Target, a glutaredoxin from Gammaproteobacteria: MKKVTIYSTRICPYCVRAKNFFDKKEIPYEDIMVDQDPEQLQTMMEKSQRQSVPQIFIGDYHVGGFDDLIEHDMDGKLEDLLKD

Starting design, an 81-residue minibinder: SKFIKRLMEVIREVIKNIDELSKEEIEKIFKKLMESANEEEKEMIERVLETFKFAKENPEKYGDFFIKEFELFLKELEKLQ

Backbone model:
Amino acid sequence: MKKVTIYSTRICPYCVRAKNFFDKKEIPYEDIMVDQDPEQLQTMMEKSQRQSVPQIFIGDYHVGGFDDLIEHDMDGKLEDLLKD
Amino acid sequence: SKFIKRLMEVIREVIKNIDELSKEEIEKIFKKLMESANEEEKEMIERVLETFKFAKENPEKYGDFFIKEFELFLKELEKLQ
Repeated sequence: MKKVTIYSTRICPYCVRAKNFFDKKEIPYEDIMVDQDPEQLQTMMEKSQRQSVPQIFIGDYHVGGFDDLIEHDMDGKLEDLLKD
Repeated sequence: SKFIKRLMEVIREVIKNIDELSKEEIEKIFKKLMESANEEEKEMIERVLETFKFAKENPEKYGDFFIKEFELFLKELEKLQ
């Protein structure tokens, strides 16, 4: 199963919702808190071309934020993205 | 709730004075708020405090990002009122 990465901050409500989404599906994820590591904020911005959290990746694929995650799930895309 | 209103007021005050407040002064403000807080409320205060401390330590990389994150956080807290 591909690695899920979530860029987040400690106070971000949509980041909590994204994590709850993966917890409910029992999908493990790496949580990278950009408010604990300024180099990771820069990395998030470079990889996503965005300046907001959350930013969600499945392997090298950029899902986007929480709304994008829900949209991908509704479209039935997440299972294929997670496949090795 | 009374705690949520107090927390929002403190966050707004810290943001308003962010350039004038030291990291240590911000810590004192939030630790005072913790004195009357239960365990769940203390956890929330701690997340807010650590975010402000990190922002003070990294001002060049956190320009408008940090202000926008707190504005979103305040909007979510308002929904609980």

The site spans the target's loops around R10, I11, V34, D35 and V53, and helical residues including P13, R17, P38 and L41. The binder faces it with helices 3 and 4 and the loop between them. All structures and outcomes here are predictions drawn from modelled interfaces, not measurements. Each round mutates the template, meaning the best design so far.

## Round 1: E69D

Problem: What happens when E69D shortens an acidic side chain on binder helix 4?

Solution: The variant ranks lower and is dropped. E69 only grazes the target's T9, I11, C12 and V53, and the variant cannot be placed reliably, so the contacts leave the loss unexplained.

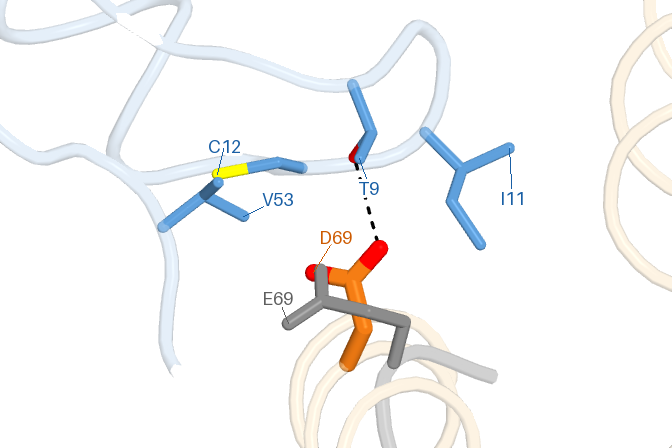
E69D beside target T9, I11, C12 and V53, with the old side chain gray, the new one orange and target residues blue. These views use one predicted model apiece and draw its polar contacts as dashes; the description keeps to bonds found in a majority of the models.

## Round 2: F65W+E76L

Problem: How does helix 4 take F65W+E76L, which enlarges a ring and removes a charge?

Solution: The pair is predicted to be deleterious and is set aside. In the template, F65 nestles against target T9, V34, L41 and V53, while E76 touches P13 and forms a salt bridge with R17. Crowding or the lost charge could be responsible, but the variant's pose is uncertain.

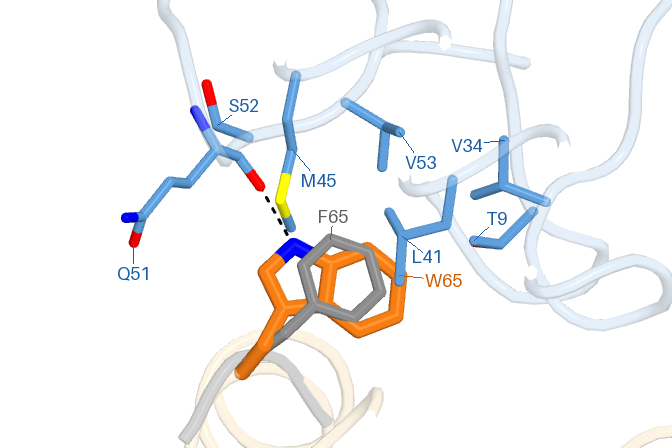
F65W among target residues including T9, V34, L41 and V53.

## Round 3: E50R+E69G+E76L

Problem: What if E50R+E69G+E76L replaces three glutamates across helices 3 and 4?

Solution: This ranks lower, so the template stands. The original side chains meet target R10 (E50), brush the area around V53 (E69) and pair with R17 (E76). Without a trustworthy model of the new complex, no single mutation can be blamed.

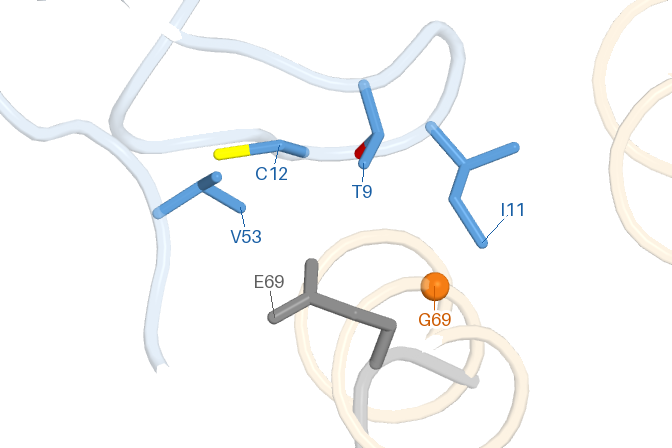
E69G, overlaid on the template's pose, near target T9, I11, C12 and V53.

## Round 4: K68R

Problem: Does K68R, exchanging one positive side chain for another on helix 4, matter?

Solution: It is predicted to be neutral and is not kept. Lysine has no lasting contact with the target, whereas arginine hydrogen-bonds to the backbone of Q51. An added bond need not bring a gain, perhaps because water serves these groups about as well.

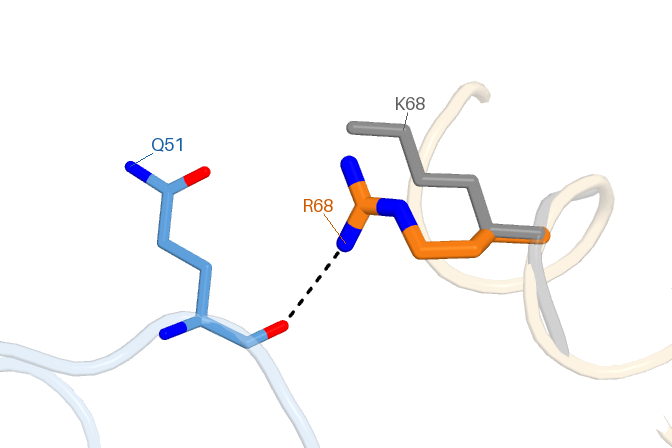
K68R beside target Q51.

## Round 5: N58H+Y62F+L72I

Problem: What comes of N58H+Y62F+L72I, two mutations in the binder's loop and one on helix 4?

Solution: The trio ranks higher and becomes the template. H58 rests on target P38, as asparagine does. F62 keeps its contact with L41 but lacks the hydroxyl that bonds to the V34 backbone. I72 settles against target P13 and Y14, where leucine has no stable contact, and binder E69 now leans on V53. The added nonpolar contact is a plausible cause, though this round alone cannot separate the three.

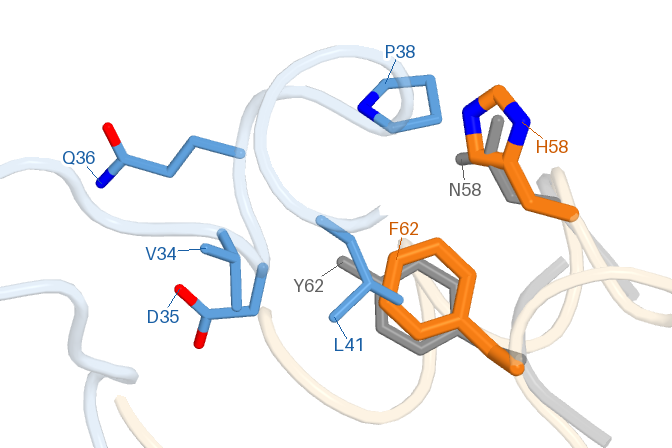
Y62F and N58H near target V34, D35, Q36, P38 and L41.

## Round 6: H58N+F62Y

Problem: Suppose H58N+F62Y restores the original loop while I72 stays. What follows?

Solution: The ranking hardly moves, and the template keeps H58 and F62. N58 still meets target P38. Y62 regains its bond to the V34 backbone and touches P38 and L41, while binder F54 loses contact with D37. Since either loop serves, L72I probably accounts for the previous gain, with its branched side chain suiting the rings of P13 and Y14.

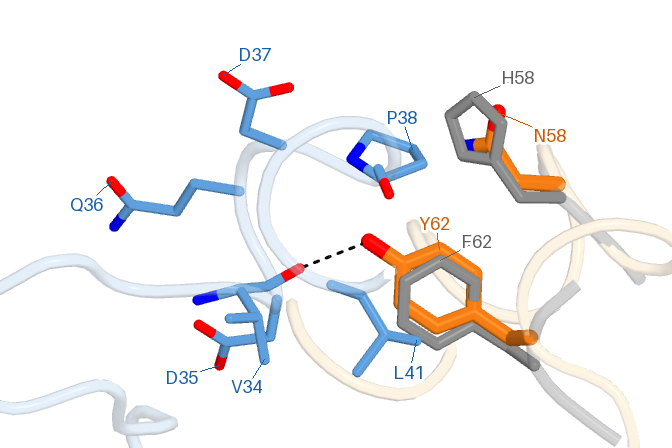
F62Y and H58N near target V34 through P38, and L41.

## Round 7: E50G

Problem: What does E50G do by removing a side chain from helix 3?

Solution: It is predicted to be beneficial and is carried forward. The glutamate only skims target R10 in this template, whereas G50 hydrogen-bonds to it through the binder's backbone. Glycine usually costs helix stability, but here it may give the arginine room to approach.

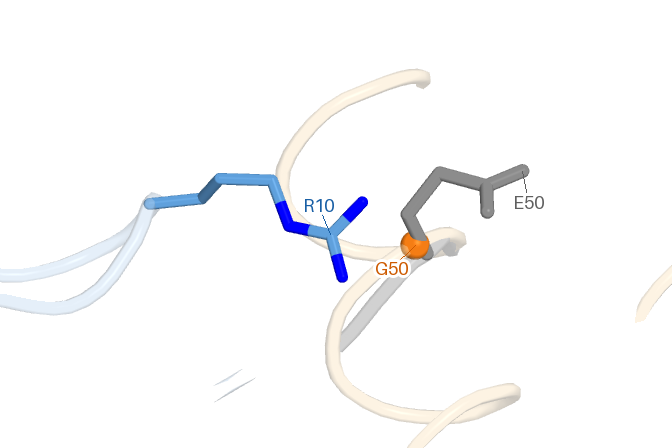
E50G beside target R10.

## Round 8: E76I

Problem: How does E76I, a change from acidic to nonpolar on helix 4, fare?

Solution: It ranks far lower and is discarded. Isoleucine keeps contact with target P13 and adds Y14, and binder F73 also reaches P13, but the salt bridge to R17 disappears. That charge pair seems to outweigh the extra packing, even though binder K79 no longer sits near the like-charged R17.

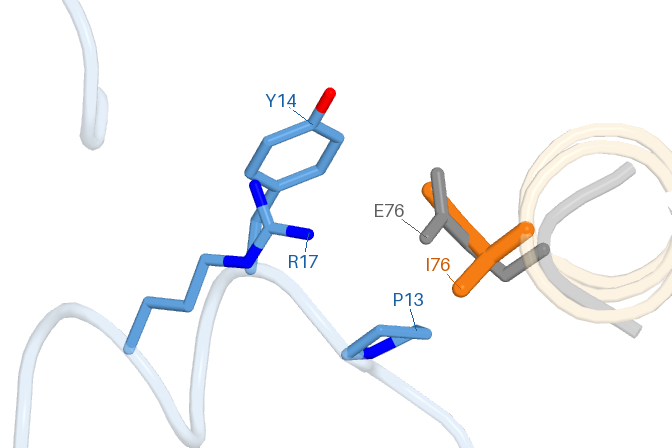
E76I with target P13, Y14 and R17.

## Round 9: F54T

Problem: What results when F54T puts a small polar residue in place of a ring on helix 3?

Solution: The mutation is predicted to be deleterious, so F54 stays. The ring lies along target D35, Q36, D37 and P38, while threonine instead hydrogen-bonds to R10 and the D35 backbone. Binder T51 loses its bond to D35, and F65 its contacts with M45 and Q51. The new bonds apparently cannot replace a broad packing surface.

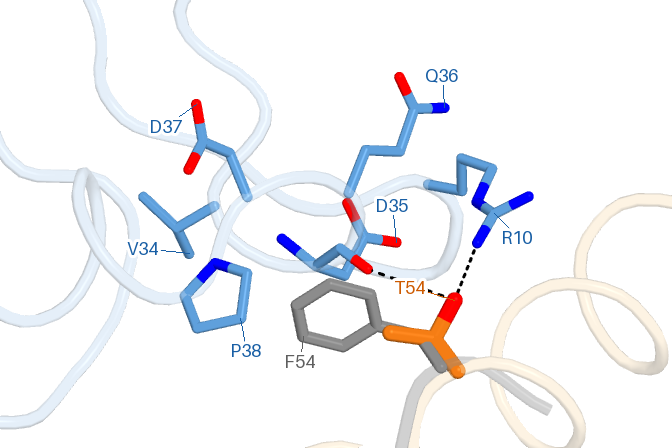
F54T with target R10 and V34 through P38.

## Round 10: D19E+F30L

Problem: What is the effect of D19E+F30L, on helices 1 and 2?

Solution: The variant ranks level with the template, which is retained. Neither position engages the target before or after, which probably explains the indifference.

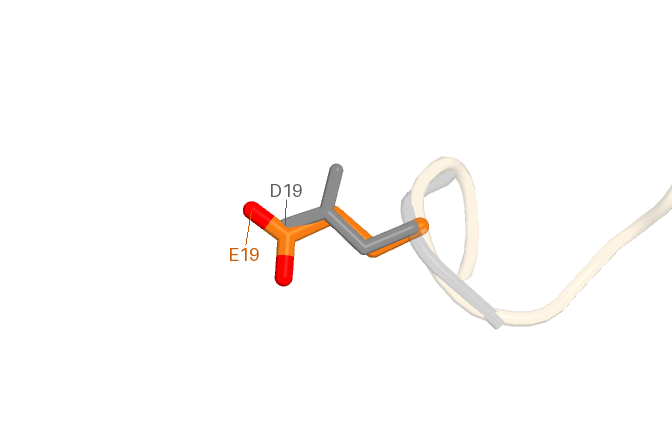
D19E, with no target residue near enough to show.

## Round 11: F65I+F70K

Problem: Where does F65I+F70K, replacing two phenylalanines on helix 4, land?

Solution: It ranks far lower and goes no further. F65 fills a patch formed by target T9, V34, L41, M45, Q51, S52 and V53, and F70 covers I11. No dependable pose emerges for the variant. Isoleucine may underfill the patch, and lysine may bring charge against a nonpolar surface, but their effects cannot be separated.

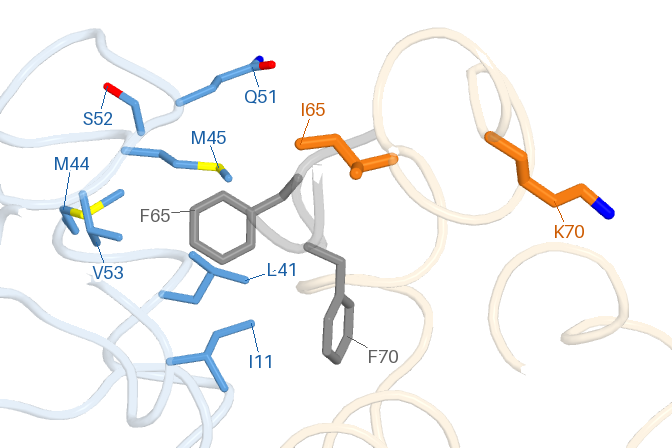
F65I+F70K, overlaid on the template's pose, with target residues including I11, L41, M45 and V53.

## Round 12: V10A+F52L

Problem: What happens when V10A+F52L shrinks nonpolar side chains on binder helices 1 and 3?

Solution: The pair ranks higher, giving a new template. Neither position holds a contact with the target in either form, yet binder F62 gains M45 and E69 gains a hydrogen bond to the V53 backbone. Repacking within the binder may adjust its binding face, though which mutation matters is unknown.

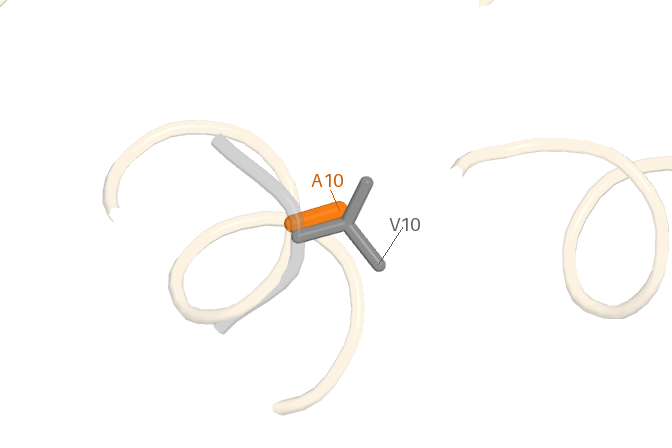
V10A, with no target residue within drawing range.

## Round 13: E40D+G50K+F62Y

Problem: How does E40D+G50K+F62Y, in helix 3 and the following loop, compare?

Solution: It is predicted to be strongly deleterious and is rejected. Position 40 stays clear of the target. K50 lies against R10 without glycine's backbone bond, Y62 keeps P38 and L41 but loses M45, and binder E69 loses its bond to V53. Lysine beside a positive arginine is a reasonable suspect, especially as Y62 is tolerated in round 6, but it is not tested alone.

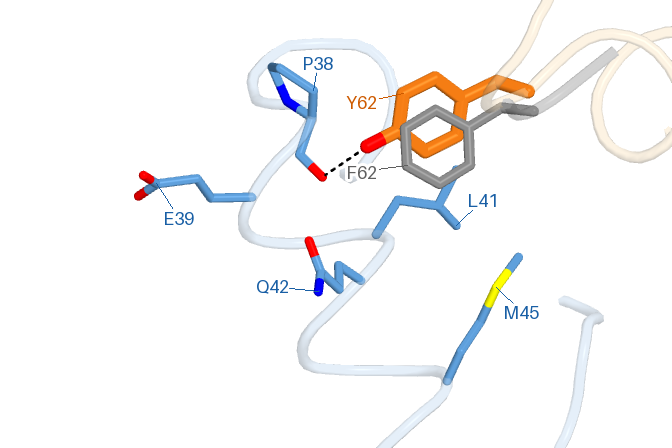
F62Y near target P38, E39, L41, Q42 and M45.

## Round 14: K5R

Problem: Does K5R on helix 1 shift the ranking?

Solution: The prediction is neutral, and the template is unchanged. The charge is conserved, and neither side chain makes a persistent contact with the target.

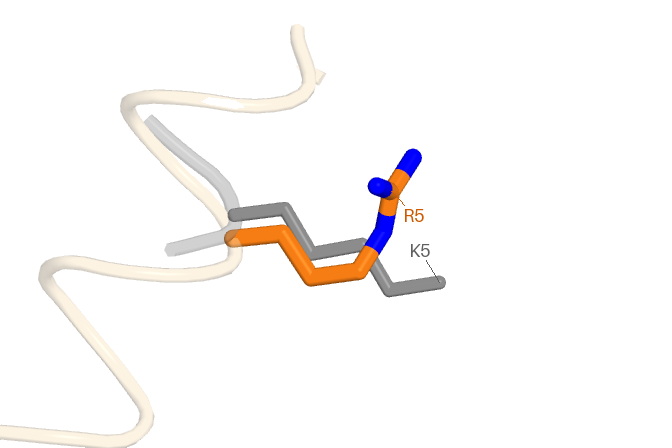
K5R, with no target residue close enough to draw.

## Round 15: F54H

Problem: What if F54H places a smaller, more polar ring on helix 3?

Solution: The design ranks far lower, and phenylalanine remains. Histidine touches target D35 and Q36 and bonds to the D35 backbone, but no longer covers D37 and P38. Although binder K61 picks up P38, T51 loses its packing against D35, and both F62 and F65 lose M45. As with threonine, giving up the phenyl ring seems to unsettle neighbouring contacts.

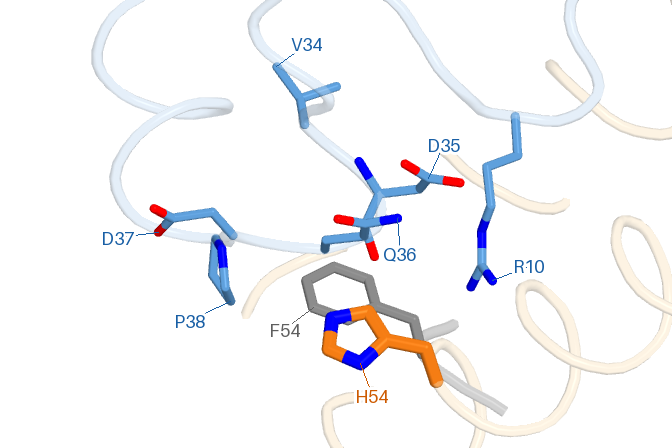
F54H with target R10 and V34 through P38.

## Round 16: R6E+K23E+I45A

Problem: What follows from R6E+K23E+I45A, which reverses charges on helices 1 and 2 and trims a side chain on helix 3?

Solution: The combination ranks about the same and is not adopted. All three positions remain off the interface. Binder E69 loses its bond to the target's V53 backbone, suggesting that this bond alone is not decisive.

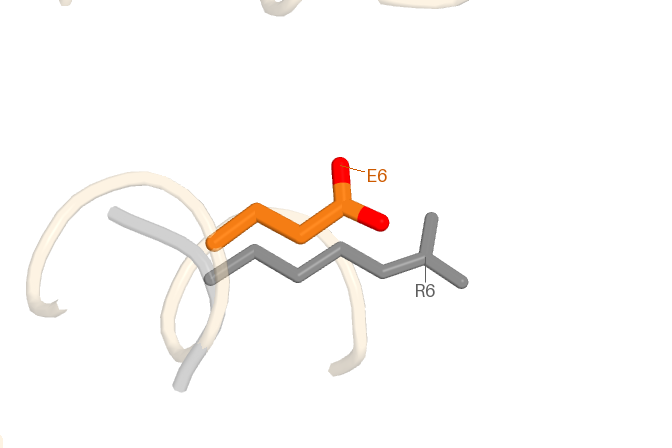
R6E, with no target residue near enough to appear.

## What the predictions favor

The best design is the template from round 12. It carries V10A+E50G+F52L+N58H+Y62F+L72I, ranks far higher than the start and has a confidently modelled interface.

Final sequence: SKFIKRLMEAIREVIKNIDELSKEEIEKIFKKLMESANEEEKEMIERVLGTLKFAKEHPEKFGDFFIKEFEIFLKELEKLQ

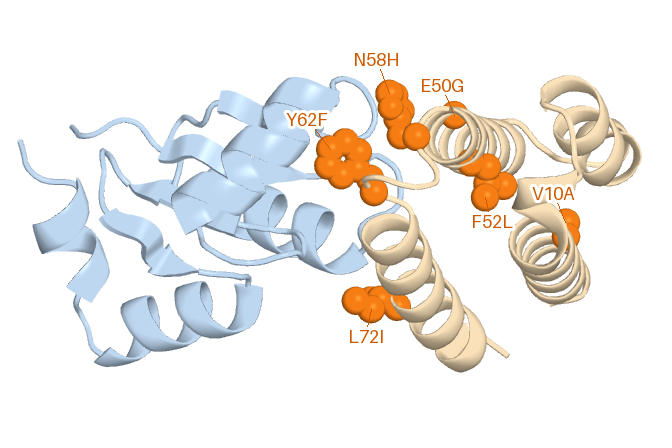
The final complex, with the target pale blue, the binder pale orange and side chains that differ from the start as orange spheres.

The predictions favor a binder with a largely aromatic, nonpolar face. Its F54 lies along target D35 to P38, F65 fills the patch around V34, L41 and V53, F66 meets D35 and L41, and F70 and F73 cover I11. Isoleucine suits position 72, beside target Y14. The loop is more permissive, with H58 and F62 ranking like N58 and Y62 when compared directly.

Around that face, the favored polar contacts are binder E76 with target R17, T51 with D35, R47 with the R10 backbone, and the backbone of G50 with R10. At position 69, near target V53, glutamate is preferred to aspartate. Smaller residues at binder positions 10 and 52, taken together, appear to help indirectly.

The predictions argue against trading F54's packing for hydrogen bonds, or E76's charge for packing. Less certainly, since these changes come only in combinations, they also discourage resizing F65 and placing a positive side chain at position 50 or 70.